Researcher: What is the target, and where does the binder sit?

Modeller: It is a Terrabacteria protein containing a dinitrogenase iron-molybdenum cofactor biosynthesis domain. The site spans two mostly helical stretches bearing histidines, arginines, prolines and other nonpolar residues. All structures and binding outcomes here are computed, not measured.

Researcher: The target sequence is: MPERASEAVLVCLPVGPGRTVGHSWGKAERVALASVRDGAVLTWDERDVGWDRSHDAGTHGSHHARIVRFLREHAVEAVAASHMGPPMEHTLERLGVAVLLGVDGDGEAAAVSAAARVRAGGAPAR

The starting 78-residue minibinder is: SPDELFDEIMRVDDELRDNYGGEELDEVMEDFFEYWDRYWLRRHYGGYSEEEEEEEEEEFIEAFEEILRRLRRIARKR

Modelled complex:
């Protein structure tokens, strides 16, 4: 029996119509929570998050806290996005969330690529 | 260090969130992320003397330690 070391990886990404990669991370209206295992998306759950409005309406800190709270509440392990501001990228990396940037197009493919970053180093988990 | 304080603050938030959620905890964490993002921007934006960098870092350490004190006050209210 091969070793079954891990469950699926939960990936979060901005999403648009037809499961496409959506707006940049900090201005997303809607995100997908995608469960990925063995190079395949197992589940796809879309949530209205309204980060575009909280980006414009609240303080910088309230916007970031809202995003971090969402990710930790759902135990997100990786994110994918077209773009992300450097302070947020640093925060996520400090929290042990893998960050894949520069993606567009097919959101399921982006989720698979981001999940692969969680596994790619061969490094032990922290 | 500020990075060690970040880790500790996030650990305490996780513990409190499991047993106790609410506006007070959210408010503290919003203030924390305002300081944290400013700290990153200041650290990334170089050009200060060593003395100015040390003074600035001390200001952020003090802010982060106040965040921890606020969190600990919340923890004591259970």
């Amino acid at each position: 029996m091969p070793e079954r070391a891990s469950e699926a990886v939960l990936v979060c990404l901005p999403v648009g119509p037809g499961r496409t990669v959506g707006h940049s991370w900090g201005k997303a209206e809607r995100v997908a929570l995608a469960s990925v295992r063995d190079g395949a998306v197992l589940t796809w759950d879309e949530r209205d998050v309204g980060w575009d409005r909280s980006h414009d309406a609240g303080t910088h800190g309230s916007h970031h806290a809202r995003i971090v709270r969402f990710l930790r509440e759902h135990a997100v392990e990786a994110v994918a996005a077209s773009h992300m501001g450097p302070p947020m990228e640093h925060t996520l990396e400090r929290l042990g969330v893998a960050v894949l940037l520069g993606v567009d197009g097919d959101g399921e493919a982006a989720a698979v690529s981001a999940a692969a970053r969680v596994r790619a180093g061969g490094a032990p988990a922290r | 260090s500020p990075d060690e304080l970040f880790d500790e603050i996030m650990r305490v938030d996780d513990e409190l969130r499991d047993n106790y959620g609410g506006e007070e905890l959210d408010e503290v964490m919003e203030d924390f992320f305002e300081y944290w993002d400013r700290y990153w921007l200041r650290r990334h934006y170089g050009g200060y003397s060593e003395e100015e960098e040390e003074e600035e870092e001390e200001e952020f350490i003090e802010a982060f330690e106040e965040i921890l004190r606020r969190l600990r006050r919340i923890a004591r209210k259970r």

Round one makes Asp14Tyr, Arg17Ser, Glu30Asp and Leu41Ile in the binder. On the target, Asp14 pairs with Arg72, Arg17 meets Arg69, Glu30 touches Ser62 and Ala65, and Leu41 touches Pro87. Is the variant a weaker or stronger partner?

Modeller: Weaker, the predictions suggest, and no reliable pose emerges. Losing the Arg72 salt bridge may contribute.

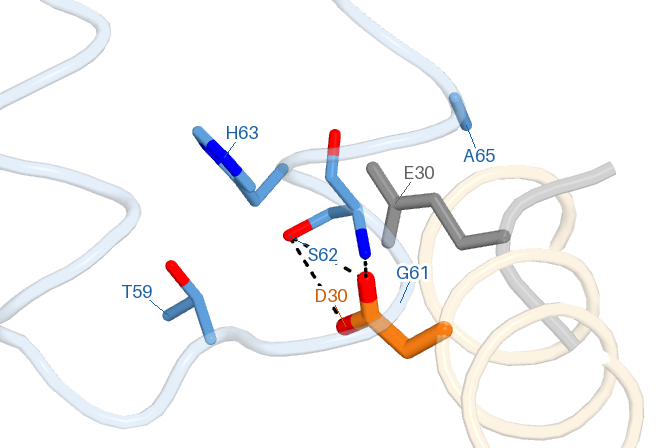
Glu30Asp near target Ser62 and Ala65, with the old side chain gray, the new one orange and target residues blue. The close-ups each come from a single predicted structure, whose polar contacts are dashed; the discussion ignores those that don't recur across predictions.

Researcher: Next come Phe6Tyr, Asp7Thr, Asp14Ser and Arg43Tyr. Phe6 nestles against target Thr91, Arg94 and Leu95, the aspartates pair with Arg94 and Arg72, and binder Arg43 has no lasting contact. Does binding survive intact?

Modeller: No, predicted binding weakens sharply, with no dependable pose. Removing two salt bridges could be responsible, as could the hydroxyl at position 6.

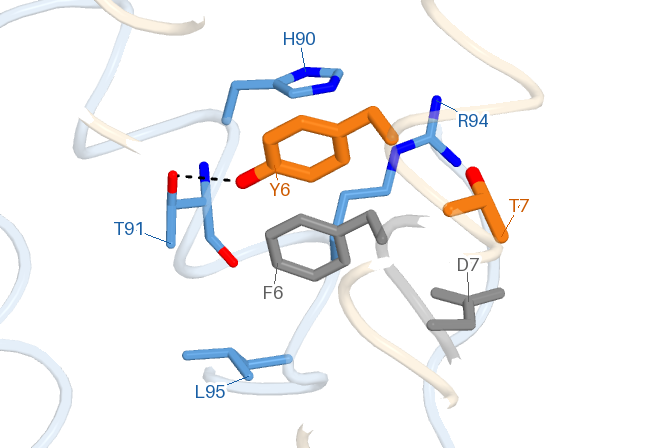
Phe6Tyr and Asp7Thr near target Thr91, Arg94 and Leu95.

Researcher: Say we make Glu30Leu and Glu34Asp. Glu30 touches target Ser62 and Ala65, and Glu34 hydrogen-bonds to the target's Gly61 backbone. Gain, loss or no real change?

Modeller: A predicted loss. Leu30 keeps only Ser62, and Asp34 merely grazes target Thr59 and Gly61, perhaps being too short for the hydrogen bond.

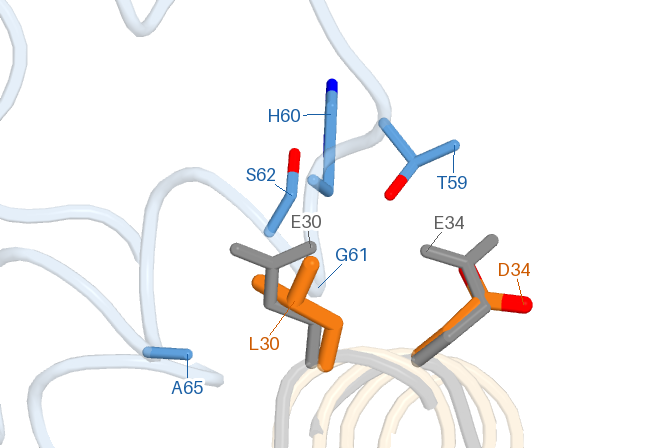
Glu30Leu and Glu34Asp near target Gly61, Ser62 and Ala65.

Researcher: Take Asp7Glu, Arg17Glu, Phe33Ala and Asp37Glu. The first two positions meet target Arg94 and Arg69. Phe33 covers target Gly61, His64, Ala65 and Val68, while Asp37 hydrogen-bonds to target His60 and His64. Is affinity lost?

Modeller: Yes, much of the predicted affinity goes, and the placement becomes uncertain. Removing the broad phenyl ring is one plausible cause.

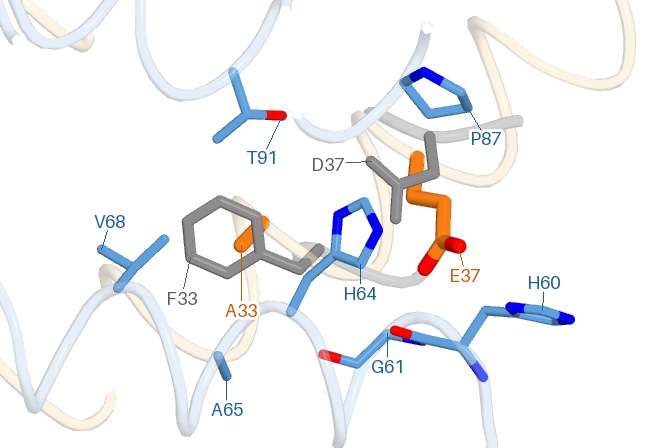
Asp37Glu and Phe33Ala near target His60, His64 and Val68.

Researcher: Binder Asp3 rests against target Arg94. How does Asp3Tyr change affinity?

Modeller: It is predicted to raise it, making this the incumbent. Tyr3 lies against target His90 and Arg94, with a hydrogen bond to His90 and a backbone one to Arg94. Its ring probably supplies surface and reach that aspartate lacks.

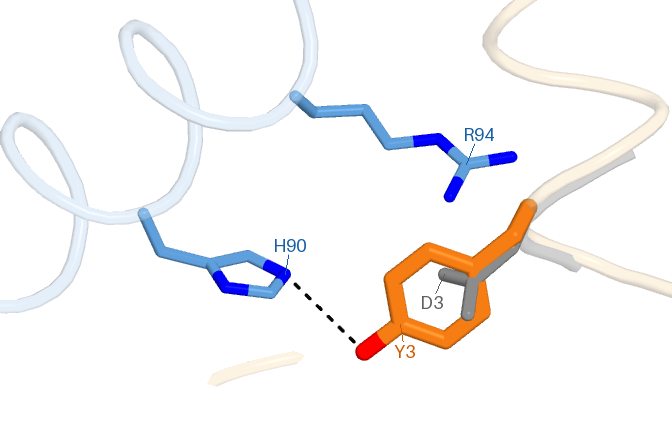
Asp3Tyr near target His90 and Arg94.

Researcher: Tyr3Trp replaces that tyrosine, and Glu30Lys replaces the glutamate by target Ser62 and Ala65. A weaker or stronger partner?

Modeller: Weaker, as modelled. Trp3 still touches His90 and Arg94 but loses both hydrogen bonds, and Lys30 keeps only Ser62. Tyrosine's hydroxyl may matter, though neither change is isolated.

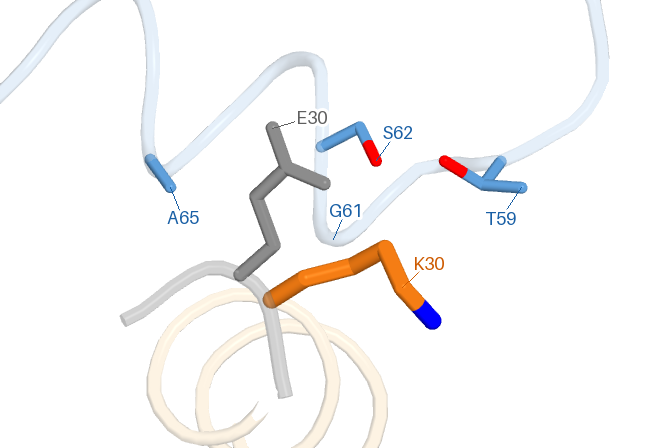
Glu30Lys near target Ser62 and Ala65.

Researcher: Binder Trp40 covers target Pro86, Pro87 and His90, hydrogen-bonding to the last, and binder Leu41 touches Pro87. Does binding survive Trp40Tyr with Leu41Gly?

Modeller: It is expected to weaken. Tyr40 keeps all three neighbours without the hydrogen bond, while Gly41 loses its contact. Glycine may also loosen the helix here.

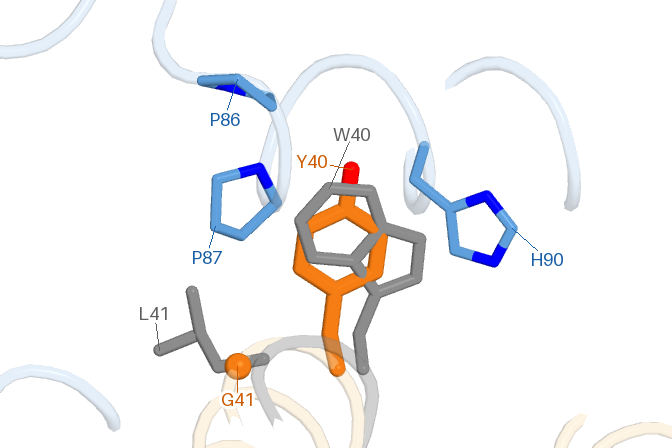
Trp40Tyr and Leu41Gly near target Pro86, Pro87 and His90.

Researcher: Suppose we combine Phe6Tyr, against target Thr91, Arg94 and Leu95, with Glu34Gln, at the target's Gly61 backbone. Gain, loss or neither?

Modeller: A large predicted loss, with no trustworthy pose. Both variants carrying Tyr6 fare badly, so a hydroxyl may be unwelcome beside Leu95, but neither tests it alone.

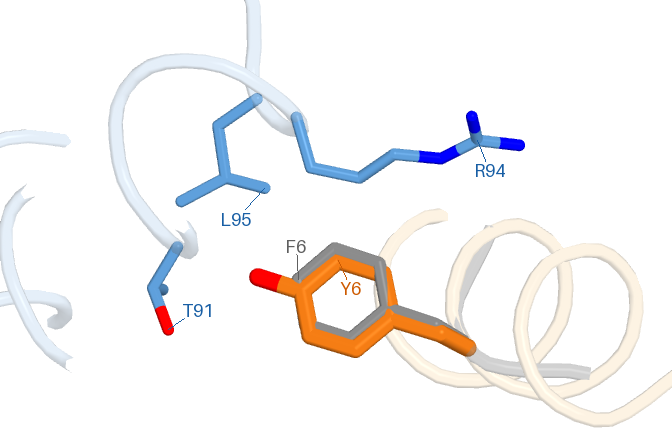
Phe6Tyr, overlaid on the earlier design's pose, near target Thr91, Arg94 and Leu95.

Researcher: Phe33Asp and Trp40Met replace the rings over target Gly61, Ala65 and Val68, and over Pro86, Pro87 and His90. Does the variant lose affinity?

Modeller: Yes, heavily in the prediction, and no clear pose remains. Burying a carboxylate against alanine and valine is probably costly, and methionine lacks tryptophan's flat face.

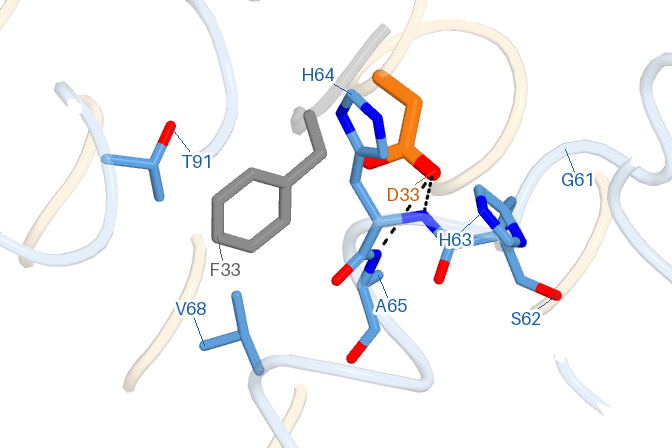
Phe33Asp near target Gly61, Ala65 and Val68.

Researcher: How does Trp40His alone, at that same proline and histidine patch, change affinity?

Modeller: It probably lowers it, going by the model. His40 keeps target Pro87 and His90 but loses Pro86 and the hydrogen bond. Binder Tyr3 and Trp36 also lose His90, suggesting that a larger, less polar ring supports the whole cluster.

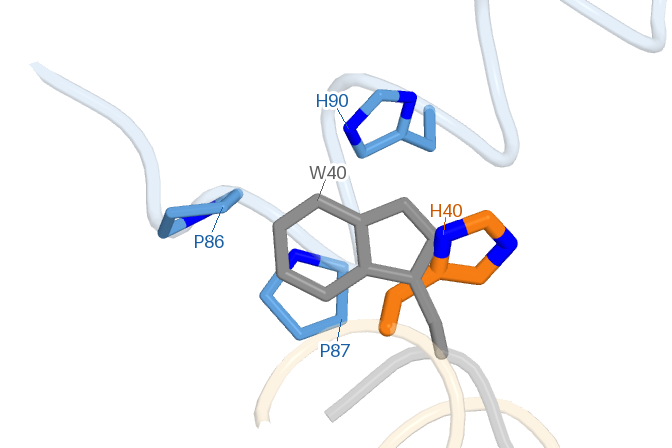
Trp40His near target Pro86, Pro87 and His90.

Researcher: Glu30Gly removes the side chain by target Ser62 and Ala65, and Glu58Arg alters a third-helix position with no stable contact. Weaker or stronger?

Modeller: Stronger, by prediction, and both join Tyr3 in the incumbent. Gly30 only brushes the target, Arg58 stays unengaged, and binder Glu34 gains contact with target His60. Glycine may let the helix settle better, though the reduced negative charge could also matter.

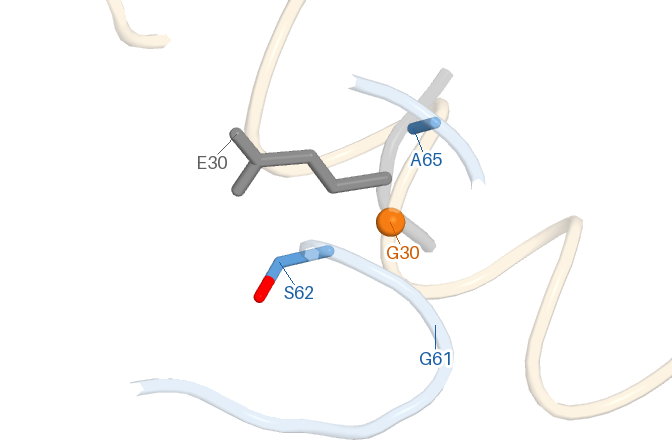
Glu30Gly near target Gly61, Ser62 and Ala65.

Researcher: Now Glu34Gln, Asp37Ile, Trp40Phe and Glu65Arg. Glu34 hydrogen-bonds to target Thr59, His60 and Gly61. Asp37 bonds to target His64 and touches Pro87, Trp40 covers the prolines and His90, and binder Glu65 has no steady partner. Does binding survive intact?

Modeller: Yes, and it is predicted to improve, so all four carry forward. Gln34 keeps the Gly61 backbone bond, Ile37 fits against His60, His64 and Pro87, Phe40 keeps its three neighbours, and Arg65 is unengaged. Nonpolar packing at 37 may outweigh the lost hydrogen bonds, but no single change earns the credit.

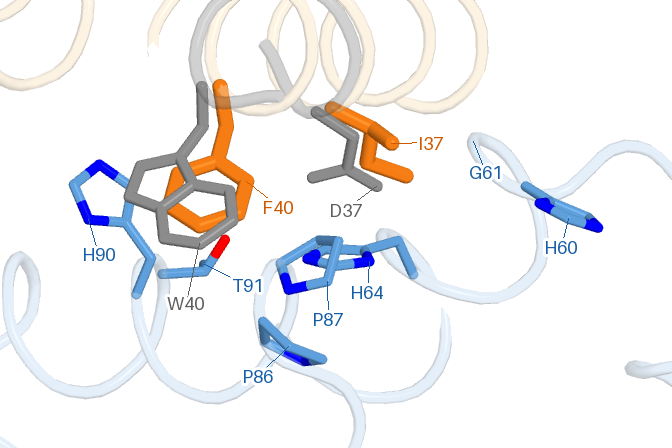
Asp37Ile and Trp40Phe near target His60, His64, Pro87 and His90.

Researcher: Say we introduce Tyr3Glu, Asp26Glu, Phe33Trp and Phe40Tyr. On the target, Tyr3 meets His90 and Arg94, Asp26 pairs with Arg69, Phe33 covers the Val68 patch, and Phe40 covers the prolines and His90. Gain, loss or no real change?

Modeller: A large computed loss. Glu3 gives up His90, while Glu26 and Tyr40 keep their contacts and Trp33 adds target Thr91. The missing ring at 3 or crowding at 33 could explain it.

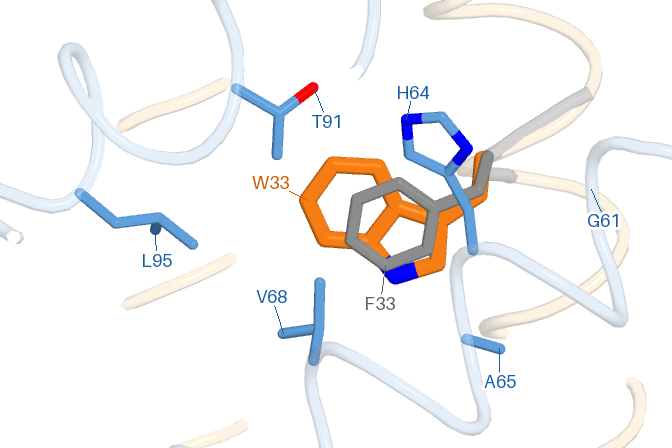
Phe33Trp near target His64, Val68 and Thr91.

Researcher: Binder Arg17 lies against the like-charged target Arg69, and binder Gly21 sits in a loop without lasting contact. Does Arg17Tyr with Gly21Asp lose affinity?

Modeller: Yes, predicted affinity falls steeply. Tyr17 still touches Arg69, without the repulsion, and Asp21 finds no partner, so the contacts do not explain it.

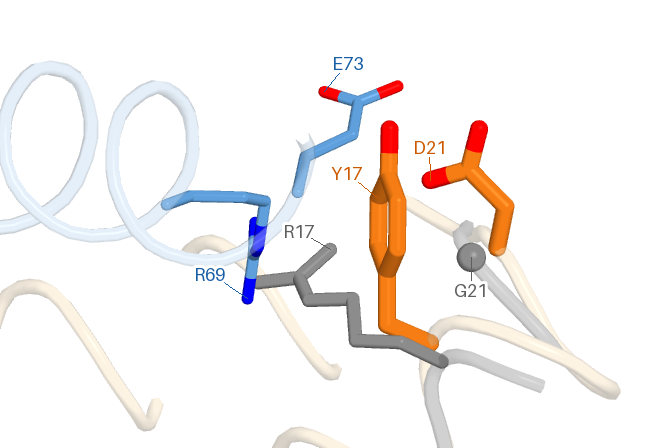
Arg17Tyr and Gly21Asp with target Arg69 and Glu73.

Researcher: Consider Met29Val, Gly30His, Gln34Tyr and Leu41Glu. The first two positions skim the target around Gly61 and Ala65, Gln34 bonds to Gly61, and Leu41 touches target Pro87. How does affinity change?

Modeller: It is expected to drop. His30 reaches target Ser62, but the other three make only glancing contact. Losing the backbone bond and leucine's packing probably contributes.

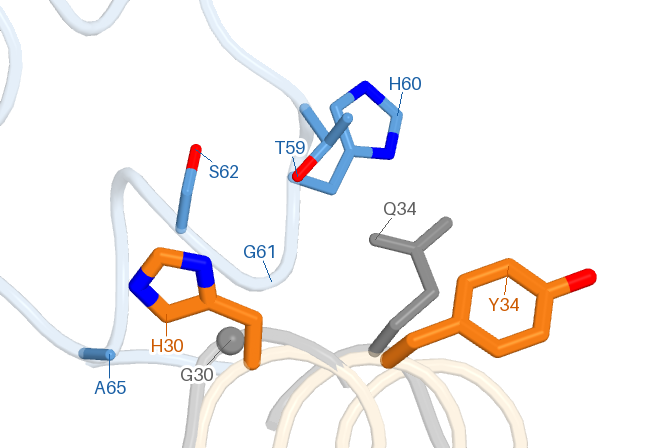
Gly30His and Gln34Tyr near target Gly61 and Ser62.

Researcher: Does Gly21Asp alone, at that unengaged loop position, make a weaker or stronger partner?

Modeller: Apparently neither, in the prediction, so the incumbent stays. Asp21 again has no stable contact. This points to Arg17Tyr, alone or in combination, as the source of the earlier drop.

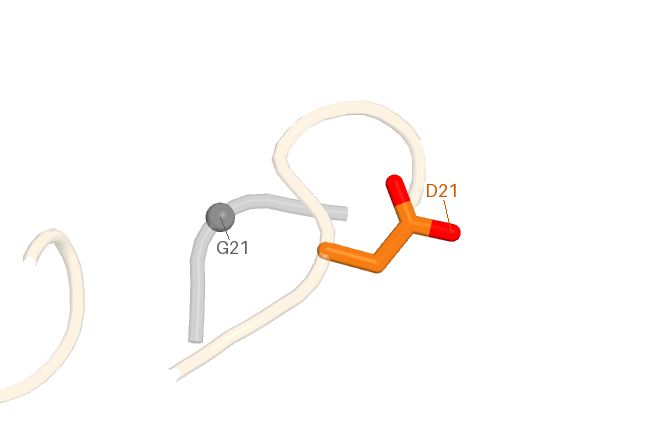
Gly21Asp, with no target residue close enough to draw.

Researcher: Binder Ile37 touches target His60, His64 and Pro87. Does binding survive Ile37Tyr intact?

Modeller: Yes, predicted binding is about the same, and the incumbent keeps isoleucine. Tyr37 touches the same three residues, though binder Leu41 loses Pro87. The position seems to accept either branched or aromatic bulk.

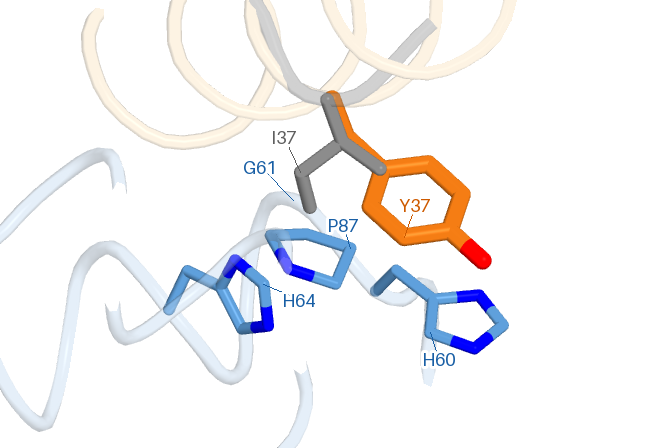
Ile37Tyr near target His60, His64 and Pro87.

Researcher: Which design is best overall?

Modeller: The one carrying Asp3Tyr, Glu30Gly, Glu34Gln, Asp37Ile, Trp40Phe, Glu58Arg and Glu65Arg. It ranks far above the start, with a confidently predicted interface. Its sequence is: SPYELFDEIMRVDDELRDNYGGEELDEVMGDFFQYWIRYFLRRHYGGYSEEEEEEEEREFIEAFREILRRLRRIARKR

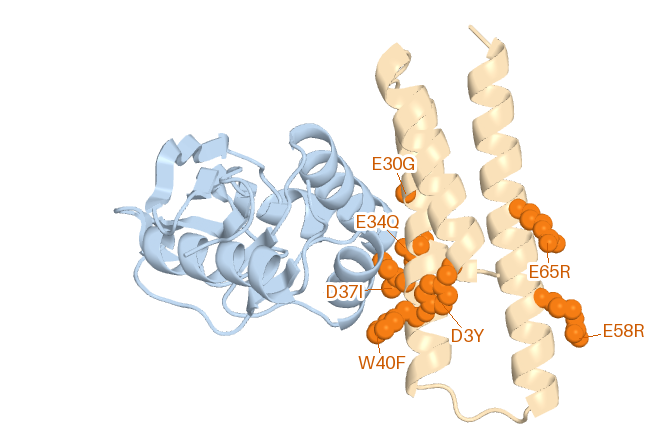
The final complex, with the target pale blue, the binder pale orange and side chains that differ from the start as orange spheres.

Researcher: What does this target want from a binder?

Modeller: On the first helix, the predictions favor Tyr3 against target His90 and Arg94, and nonpolar Phe6 and Met10 against target Leu95. They retain binder Asp7, Asp14 and Asp26 opposite target Arg94, Arg72 and Arg69, and binder Arg17 despite its charge.

On the second helix, they favor Phe33 over target Ala65 and Val68, Trp36 bonding to target Thr91, and glutamine or glutamate at 34 reaching the target's Gly61 backbone. Glycine appears to suit position 30. Around the target's prolines and histidines, they favor isoleucine or tyrosine at 37, phenylalanine or tryptophan at 40, and leucine at 41.

They disfavor histidine at 40. Less certainly, since these changes come in groups, they also disfavor tyrosine at 6 or 17, replacing Phe33, and removing the salt bridges.